# Reshaping a minibinder for an Arm DNA-binding domain-containing protein

Our target is an Arm DNA-binding domain-containing protein from Bacteroidota.

Target sequence: MMDTKLSILFYSKTSKQTKDGLTPIYLRITINGERFEQSTQRYVSLKAWSKEGGRAKGNSEEARTINYFLDSLKQKVYDYQQRFCRVCYNYY

Starting binder: EEEDDFDTVSYESFKKFTKLVLKALRKKGSEPQIEAFEIMRDKIRDLFEKGKLTIDDFIEFVVAGYGKLQEVLLESEEESQ

The predicted pose of the binder on its target:
Amino acid sequence: MMDTKLSILFYSKTSKQTKDGLTPIYLRITINGERFEQSTQRYVSLKAWSKEGGRAKGNSEEARTINYFLDSLKQKVYDYQQRFCRVCYNYY
Amino acid sequence: EEEDDFDTVSYESFKKFTKLVLKALRKKGSEPQIEAFEIMRDKIRDLFEKGKLTIDDFIEFVVAGYGKLQEVLLESEEESQ
């Protein structure tokens, strides 16, 4: 059975850690079990990243700025999904 | 491999995705749909190779392709034999 579900995940790619100890945050979009990944070009220290939450930890200005940006990307995916994926929406 | 260029993984994902969408479009899509997607693919590939692909471009391309897959799957129900 073909599964056409789309899901998103943010993760820090530790294999690409910079000299300063920062890791790039990646967006993963999964469609039918295939992963499509791209750097968000945002960076976070490994200790400041919540793997389970897919967000930066804490209430620092930096963490809030990162998380607002990630939330904006997530919303963009959902907005495009709503626009382009008619079978994924309730129709009244 | 992974040390050389982390964008290599993204490029491989891009190639897989374009093949998936084109395969579906060739089965059930129209020639205009195939041509439009190929133009978009070429634009995205060029941006990616130049290192100018933004996260917004990536999201739009992937989600638009997802919408085309859904559209084609819906049409294939009408033409299944």

Every structure and ranking here comes from computation, not from measurement at the bench.

## 1. A64F

We begin with A64F, and this mutant ranks better than our first reference, the starting binder. Position 64 lies in the binder's third helix, where alanine already touches target F84. Phenylalanine keeps that partner, and binder V63 now reaches it too. Presumably a broad ring covers the target's aromatic side chain more fully than a methyl group can. This mutant becomes the reference, on which we build.

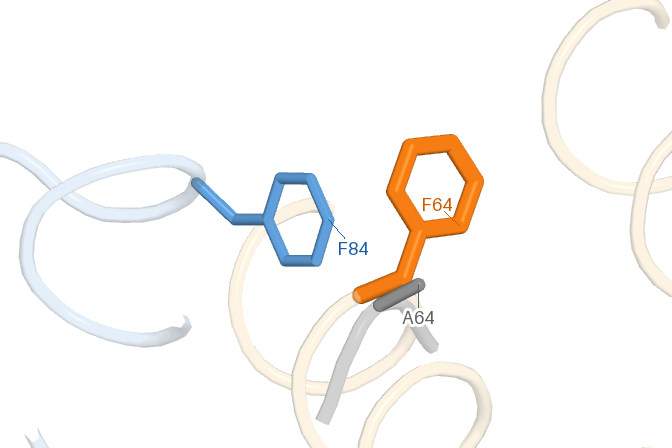
A64F beside target F84, with the old side chain in gray, the new one in orange and the target in blue. Throughout, dashed lines are the polar contacts of just the one model drawn; some don't hold up in repeat predictions, and the text doesn't count them.

## 2. D56S/F58L/V63S/F64V

Next comes D56S/F58L/V63S/F64V, all in the third helix, and it ranks far worse. Serine at 56 gives up a salt bridge to target K76, and leucine at 58 loses target E37. Where binder V63 touched target Y80, Q81 and F84, serine reaches only Y80. Valine at 64 still meets target F84, but the whole binder shifts. Trimming so many side chains probably undermines this face, though we cannot blame any one replacement.

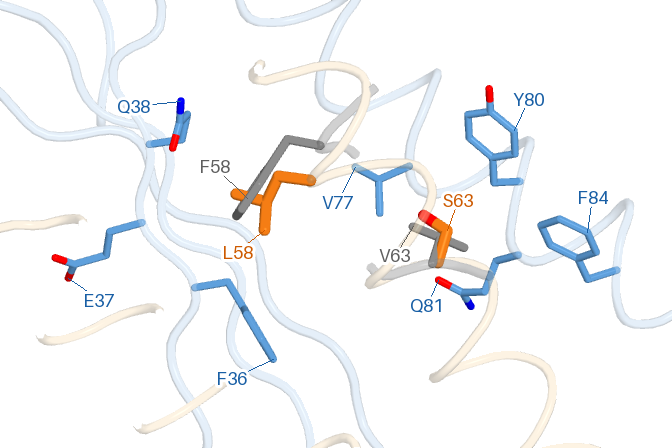
V63S and F58L, with target F36, E37, Q38, Y80, Q81 and F84.

## 3. D4E/K16L/V62A/F64R

The mutant D4E/K16L/V62A/F64R ranks worse than the reference. Binder K16, in the first helix, had a salt bridge to target E34, a hydrogen bond to the backbone of target R35 and contact with target F36. Leucine keeps none of these. Arginine at 64 stays against target F84 but brings charge to a nonpolar ring, so either change could be costly. Binder A62 still meets target I29, and loop position 4 remains unengaged.

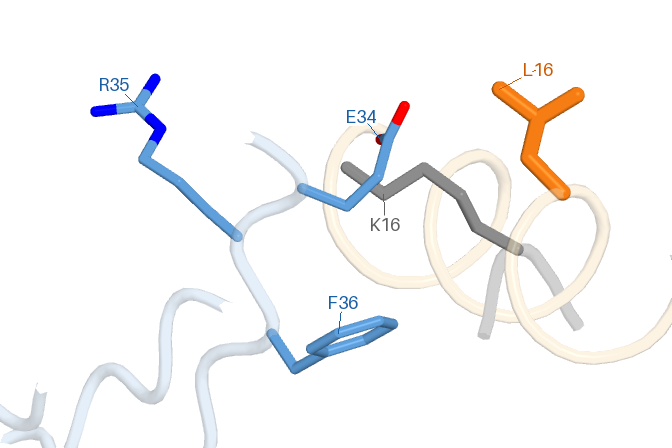
Binder K16L near target E34, R35 and F36.

## 4. K28Y

On its own, K28Y ranks worse. Neither lysine nor tyrosine at this first-helix position makes a lasting contact with the target, so the contacts offer no explanation. We keep the reference.

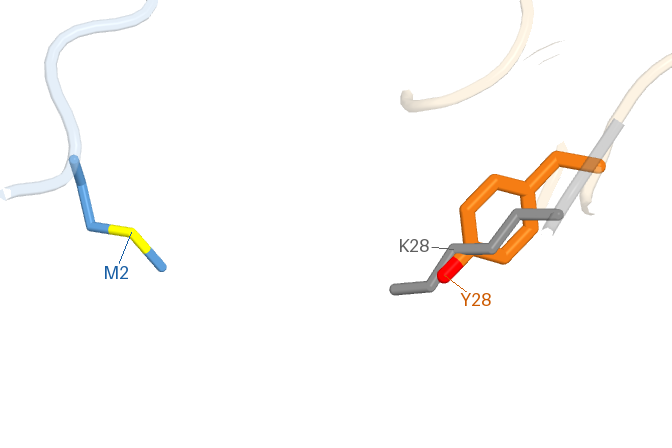
K28Y, shown with target M2.

## 5. V9D/F58A/Y66H

With V9D/F58A/Y66H, the binder ranks better, and we carry all three forward. In the first helix, valine at 9 lay against target E37, whereas aspartate forms a salt bridge with target K13. Alanine at 58 keeps target F36 and Q38 while releasing E37. Histidine at 66 loses target K5 but preserves tyrosine's hydrogen bond to the backbone of target T4. The new charge pair is an appealing explanation, although its effect is not isolated.

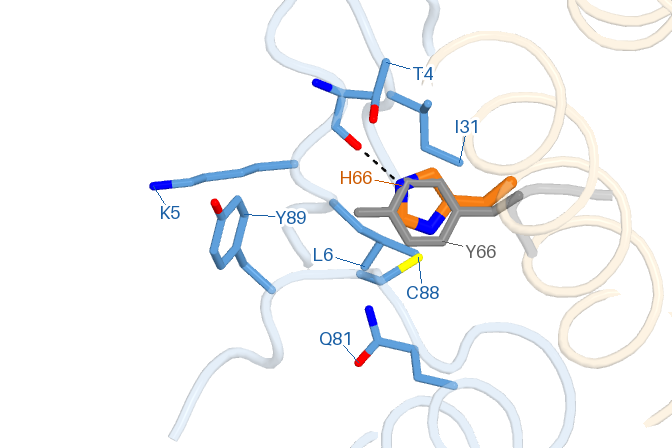
Y66H among target residues including T4, K5, L6 and I31.

## 6. L53I

Now take L53I, which ranks about level with the reference. This binder loop residue only grazes target Q38 as leucine, and Q38 and Q41 as isoleucine. Exchanging similar side chains at the rim seems to matter little, so leucine stays.

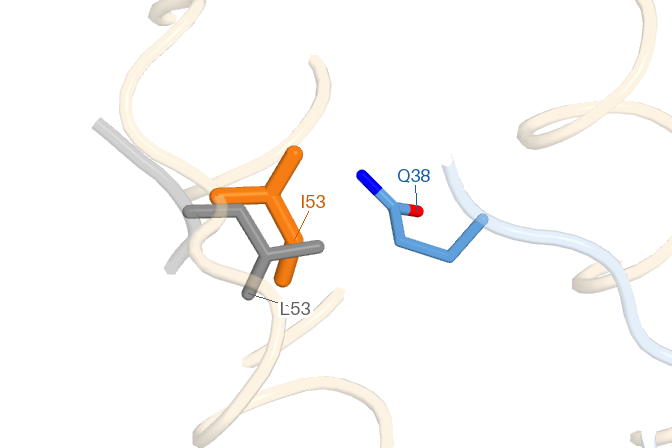
L53I next to target Q38.

## 7. E1T/L20M/V63M

E1T/L20M/V63M ranks better and becomes the reference. Methionine at 63 retains valine's contacts with target V77, Y80, Q81 and F84, and extends to target L6. A longer, flexible side chain may fill this largely hydrophobic patch more completely, even as binder H66 loses target L6 and its backbone hydrogen bond. The other replacements could contribute, but show less: position 20 in the first helix still rests on target E34, and position 1 stays free.

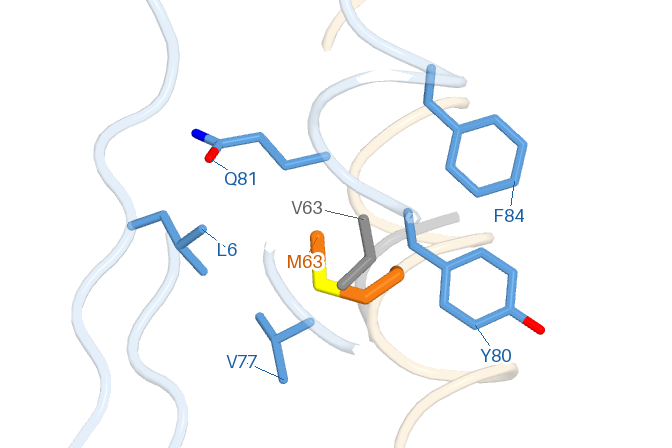
V63M with target L6, V77, Y80, Q81 and F84.

## 8. D4I/V62A/L73K/S76L

When we make D4I/V62A/L73K/S76L, the mutant ranks better, and all four replacements stay. Isoleucine at 4 brings a previously unengaged loop position against target Q41. In the third helix, lysine at 73 lies along target M2, where leucine only skimmed target T4 and N32. Alanine at 62 keeps target F36 but loses I29, and position 76 has no stable partner. Binder D9 also gains a salt bridge to target K16.

The benefit may come from a wider footprint. Notice that V62A has now appeared in both a worse mutant and a better one, so a group's outcome need not describe each member.

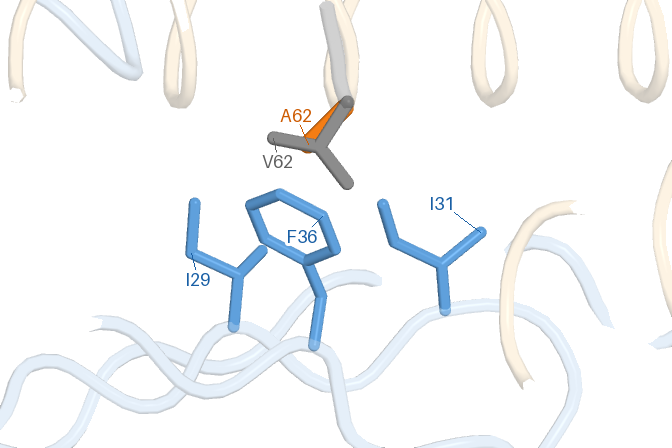
V62A facing target I29, I31 and F36.

## 9. S10H/H66I/Q70L

S10H/H66I/Q70L ranks far worse. Binder S10, in the first helix, made hydrogen bonds involving backbone at target Q38 and S39; histidine bonds only to Q38. Isoleucine at 66 still touches target I31, but its side chain cannot bond to the backbone of target T4. Farther along the third helix, leucine at 70 loses glutamine's close fit with target T4, C85 and C88. Losing well-placed polar groups on two helices is a plausible cause.

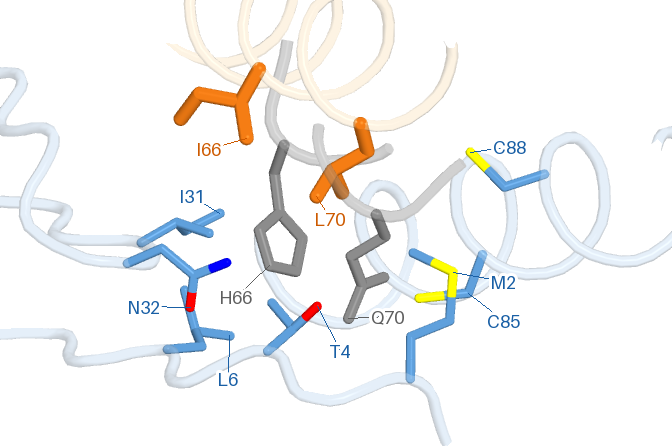
Q70L and H66I, with target T4, I31, N32, C85 and C88.

## 10. F14Y/F17H/F48L/E60A

Our next mutant, F14Y/F17H/F48L/E60A, ranks far worse than the reference. In the first helix, binder F17 spanned target I31 and F36, while the more polar histidine holds only F36. In the third, binder E60 lay across target Y80 and F84, while alanine holds only Y80. Positions 14 and 48 had just glancing contacts. The binder shifts on the target, perhaps through thinner hydrophobic contact or altered packing between its own helices.

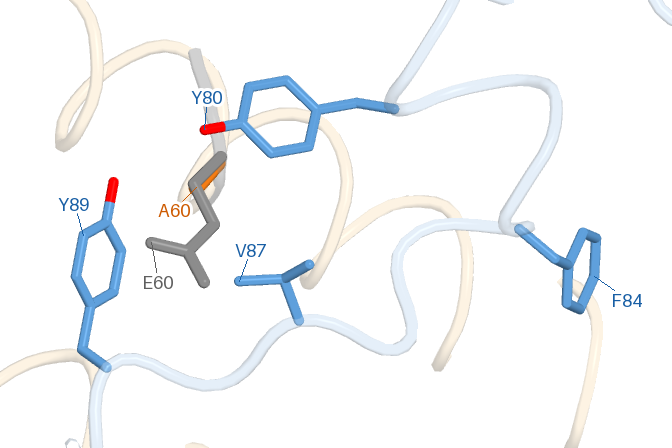
E60A with target Y80, F84, V87 and Y89.

## 11. F64I

The single replacement F64I ranks worse. Isoleucine still touches target F84, but contacts disappear elsewhere, including binder I4 with target Q41 and binder I59 with target K76. Phenylalanine has now outranked both alanine and isoleucine in direct comparisons. That suggests the site rewards a large, flat ring beyond simple hydrophobicity, and binder F64 stays.

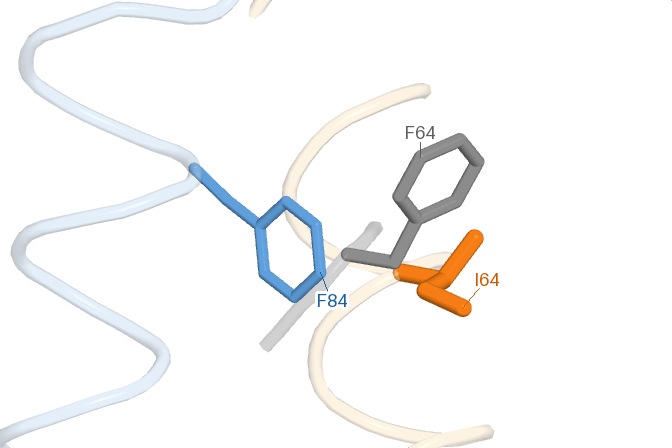
F64I against target F84.

## 12. K16R/K28Y/Q70A/L74A

K16R/K28Y/Q70A/L74A ranks better, giving us a new reference. Binder K16 had been only brushing target E34, and arginine makes a salt bridge there, plausibly helped by its reach and broad charged tip. Alanine at 70 keeps target T4 but sheds C85 and C88, while alanine at 74 touches target Y91 as well as V87. Binder E2 and E3 gain hydrogen bonds to target Q41.

Position 28 meets target M2 both before and after. Remember that K28Y alone ranked worse in an earlier reference, so it may simply be a passenger here.

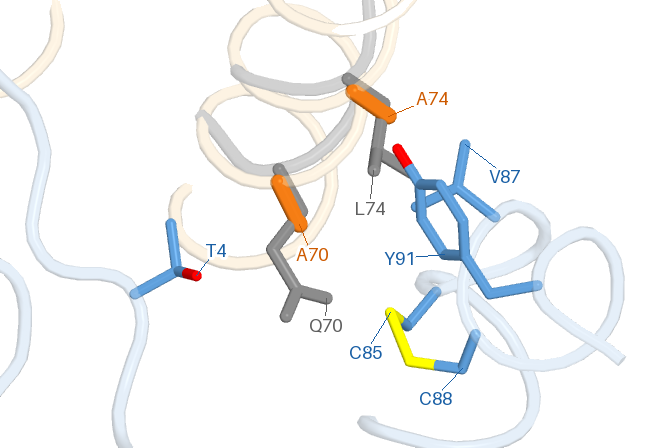
Q70A and L74A near target T4, C85, V87, C88 and Y91.

## 13. I4V/D5P/A62V/A70Q

For I4V/D5P/A62V/A70Q, the ranking is essentially unchanged, and the reference stands. Valine at 62 recovers target I29, and glutamine at 70 recovers target C85 and C88 while hydrogen bonding to T4. In the opening loop, valine at 4 keeps isoleucine's partners. However, proline at 5, which has no backbone NH, loses the hydrogen bond to target Q41, as do binder E2 and E3. The gains and losses may cancel.

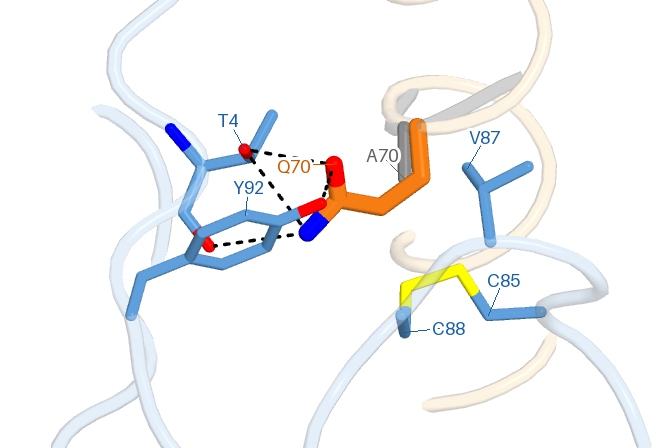
A70Q with target T4, C85, V87, C88 and Y92.

## 14. F14Y/I55L/E71D

Here we try F14Y/I55L/E71D, and it ranks worse. Leucine at 55, early in the third helix, touches the same target residues as isoleucine: Q38, T40 and L73. Positions 14 and 71 remain marginal. Binder E2 and E3 lose their bonds to target Q41, but that also happened in the previous mutant without a net penalty. The contacts leave this result largely unexplained.

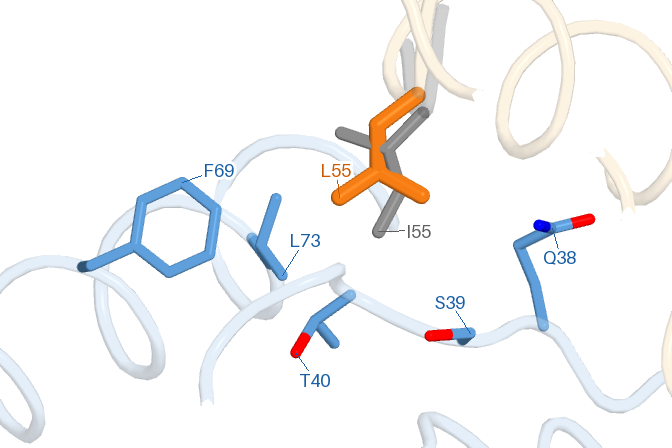
I55L among target Q38, S39, T40, F69 and L73.

## 15. D56V

D56V, by itself, ranks far worse. Aspartate formed a salt bridge with target K76 and both touched and hydrogen bonded to target Y80. Valine can supply neither polar interaction and hardly reaches either residue. Binder E2 and E3 again let go of target Q41. Because only one residue changes, we can assign the drop to this replacement, most likely to its missing carboxylate.

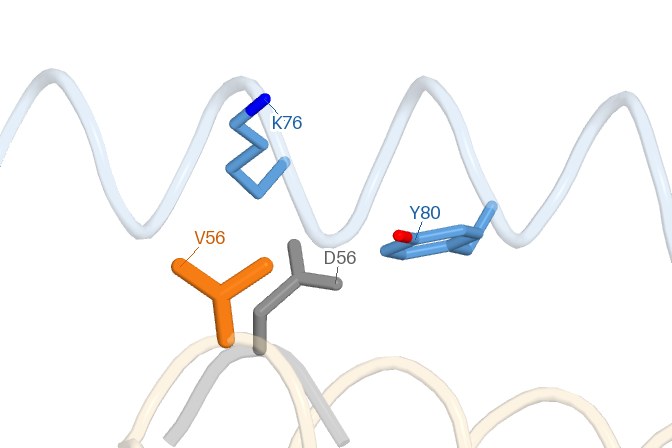
D56V beside target K76 and Y80.

## 16. D9F/R16M/I59L

The combination D9F/R16M/I59L ranks far worse. Phenylalanine at 9 lies against target K13, Y26 and E37, but forfeits the salt bridges to target K13 and K16. Methionine at binder position 16 forfeits the one to target E34. In the third helix, leucine at 59 keeps target L27, V77 and Y80 while losing L73 and K76. Apparently the added nonpolar contact cannot offset these combined losses.

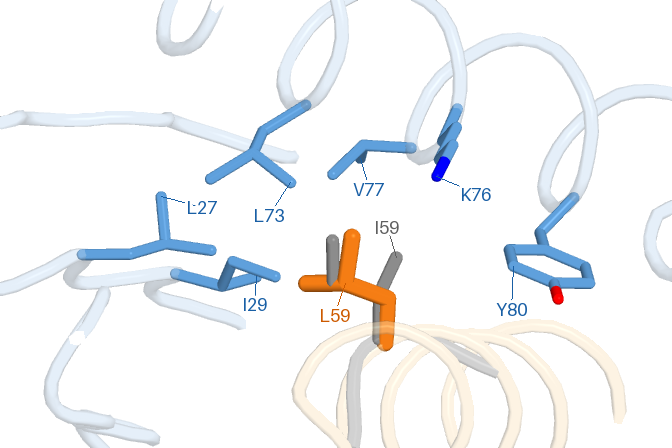
I59L with target L27, I29, L73, K76, V77 and Y80.

## 17. A62V/H66R/A70Q

A62V/H66R/A70Q ranks about the same as the reference and is not kept. Valine at 62 again adds target I29. Arginine at 66 preserves the hydrogen bond to the backbone of target T4 and trades target Q81 for L6. Glutamine at 70 touches only target T4, as alanine did. Extra bulk along this stretch brings no evident net benefit.

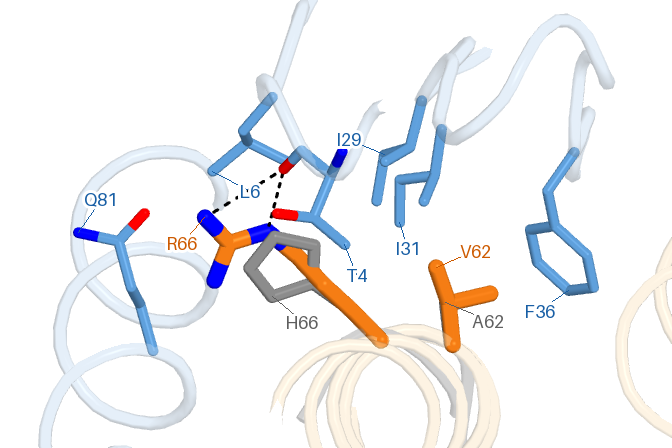
H66R and A62V, with target T4, L6, I29, I31, F36 and Q81.

## 18. T1Q/I55V/D57Q/H66R

With T1Q/I55V/D57Q/H66R, the binder ranks worse. Arginine at 66 keeps histidine's partners and extends to target L6 and C88, but the shorter valine at 55 loses target Q38. Positions 1 and 57 stay off the interface, and hydrogen bonds to target Q41 and M2 vanish elsewhere. Both mutants that replace binder I55 rank worse, hinting that its shape matters, though neither tests it alone.

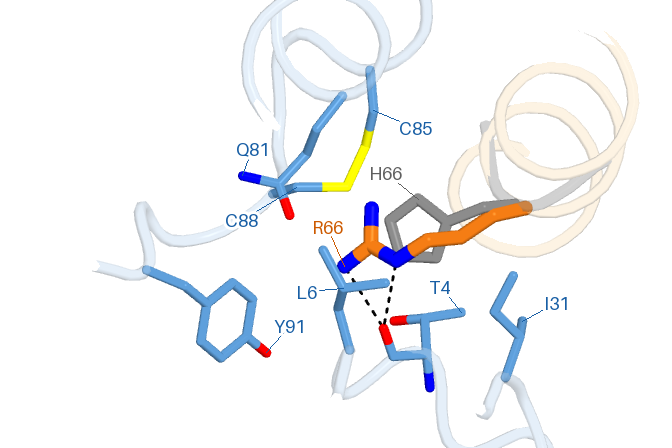
H66R among target residues including T4, L6, I31, Q81 and C88.

## 19. D9N/S13N/A70I

The mutant D9N/S13N/A70I ranks far worse. Asparagine at 9 resembles aspartate in size but lacks its charge, and the salt bridges to target K13 and K16 disappear. One helical turn away, asparagine at 13 loses serine's hydrogen bonds to the backbone of target R35 and E37. Isoleucine at 70 adds target C85. The polar losses on the first helix seem the likeliest cause.

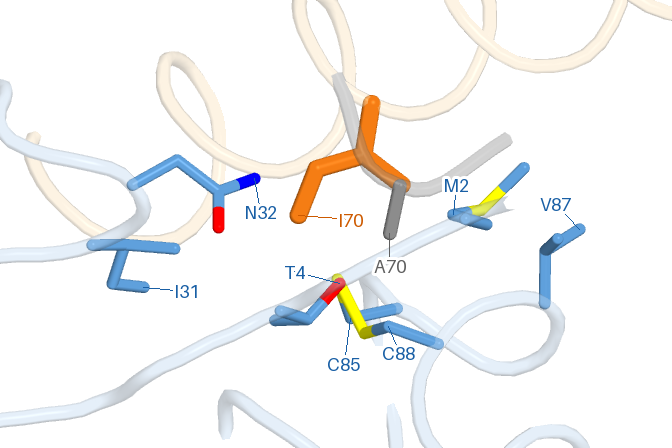
A70I with target residues including M2, T4, C85 and C88.

## The resulting binder

The best design is mutant 12, which ranks far better than the start and has a confidently predicted interface.

Final binder: TEEIDFDTDSYESFKRFTKMVLKALRKYGSEPQIEAFEIMRDKIRDLFEKGKLTIDDAIEFAMFGHGKLAEVKAELEEESQ

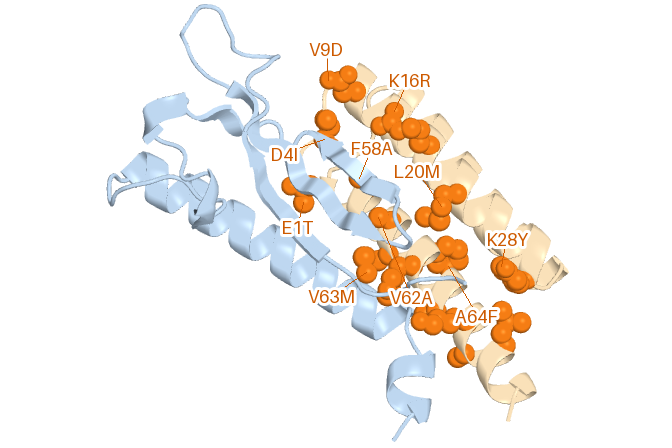
The whole final complex, with the target in pale blue, the binder in pale orange and side chains that differ from the start as orange spheres.

## What this target wants

So what do the predictions favor? On the binder's third helix, single replacements give the clearest evidence: aspartate at 56 for target K76 and Y80, and phenylalanine at 64 for target F84. Around them, hydrophobic I55, I59 and M63 of the binder together cover target L6, L27, L73, V77 and Y80. Position 66 appears to suit a hydrogen-bonding side chain directed at the backbone of target T4, while alanine is accommodated at 58, 62, 70 and 74.

On the first helix, the evidence comes from grouped replacements and is less certain. The predictions favor an acid at 9 for target K13 and K16, a base at 16 for target E34, serines at 10 and 13 for the backbone from target R35 to S39, and phenylalanine at 17 for target I31 and F36. At the edges, binder I4 and K73 extend the interface to target Q41 and M2.

Above all, the predictions argue against neutralizing the binder's paired charges, removing side chains that bond to the target's backbone, or giving up the ring at 64.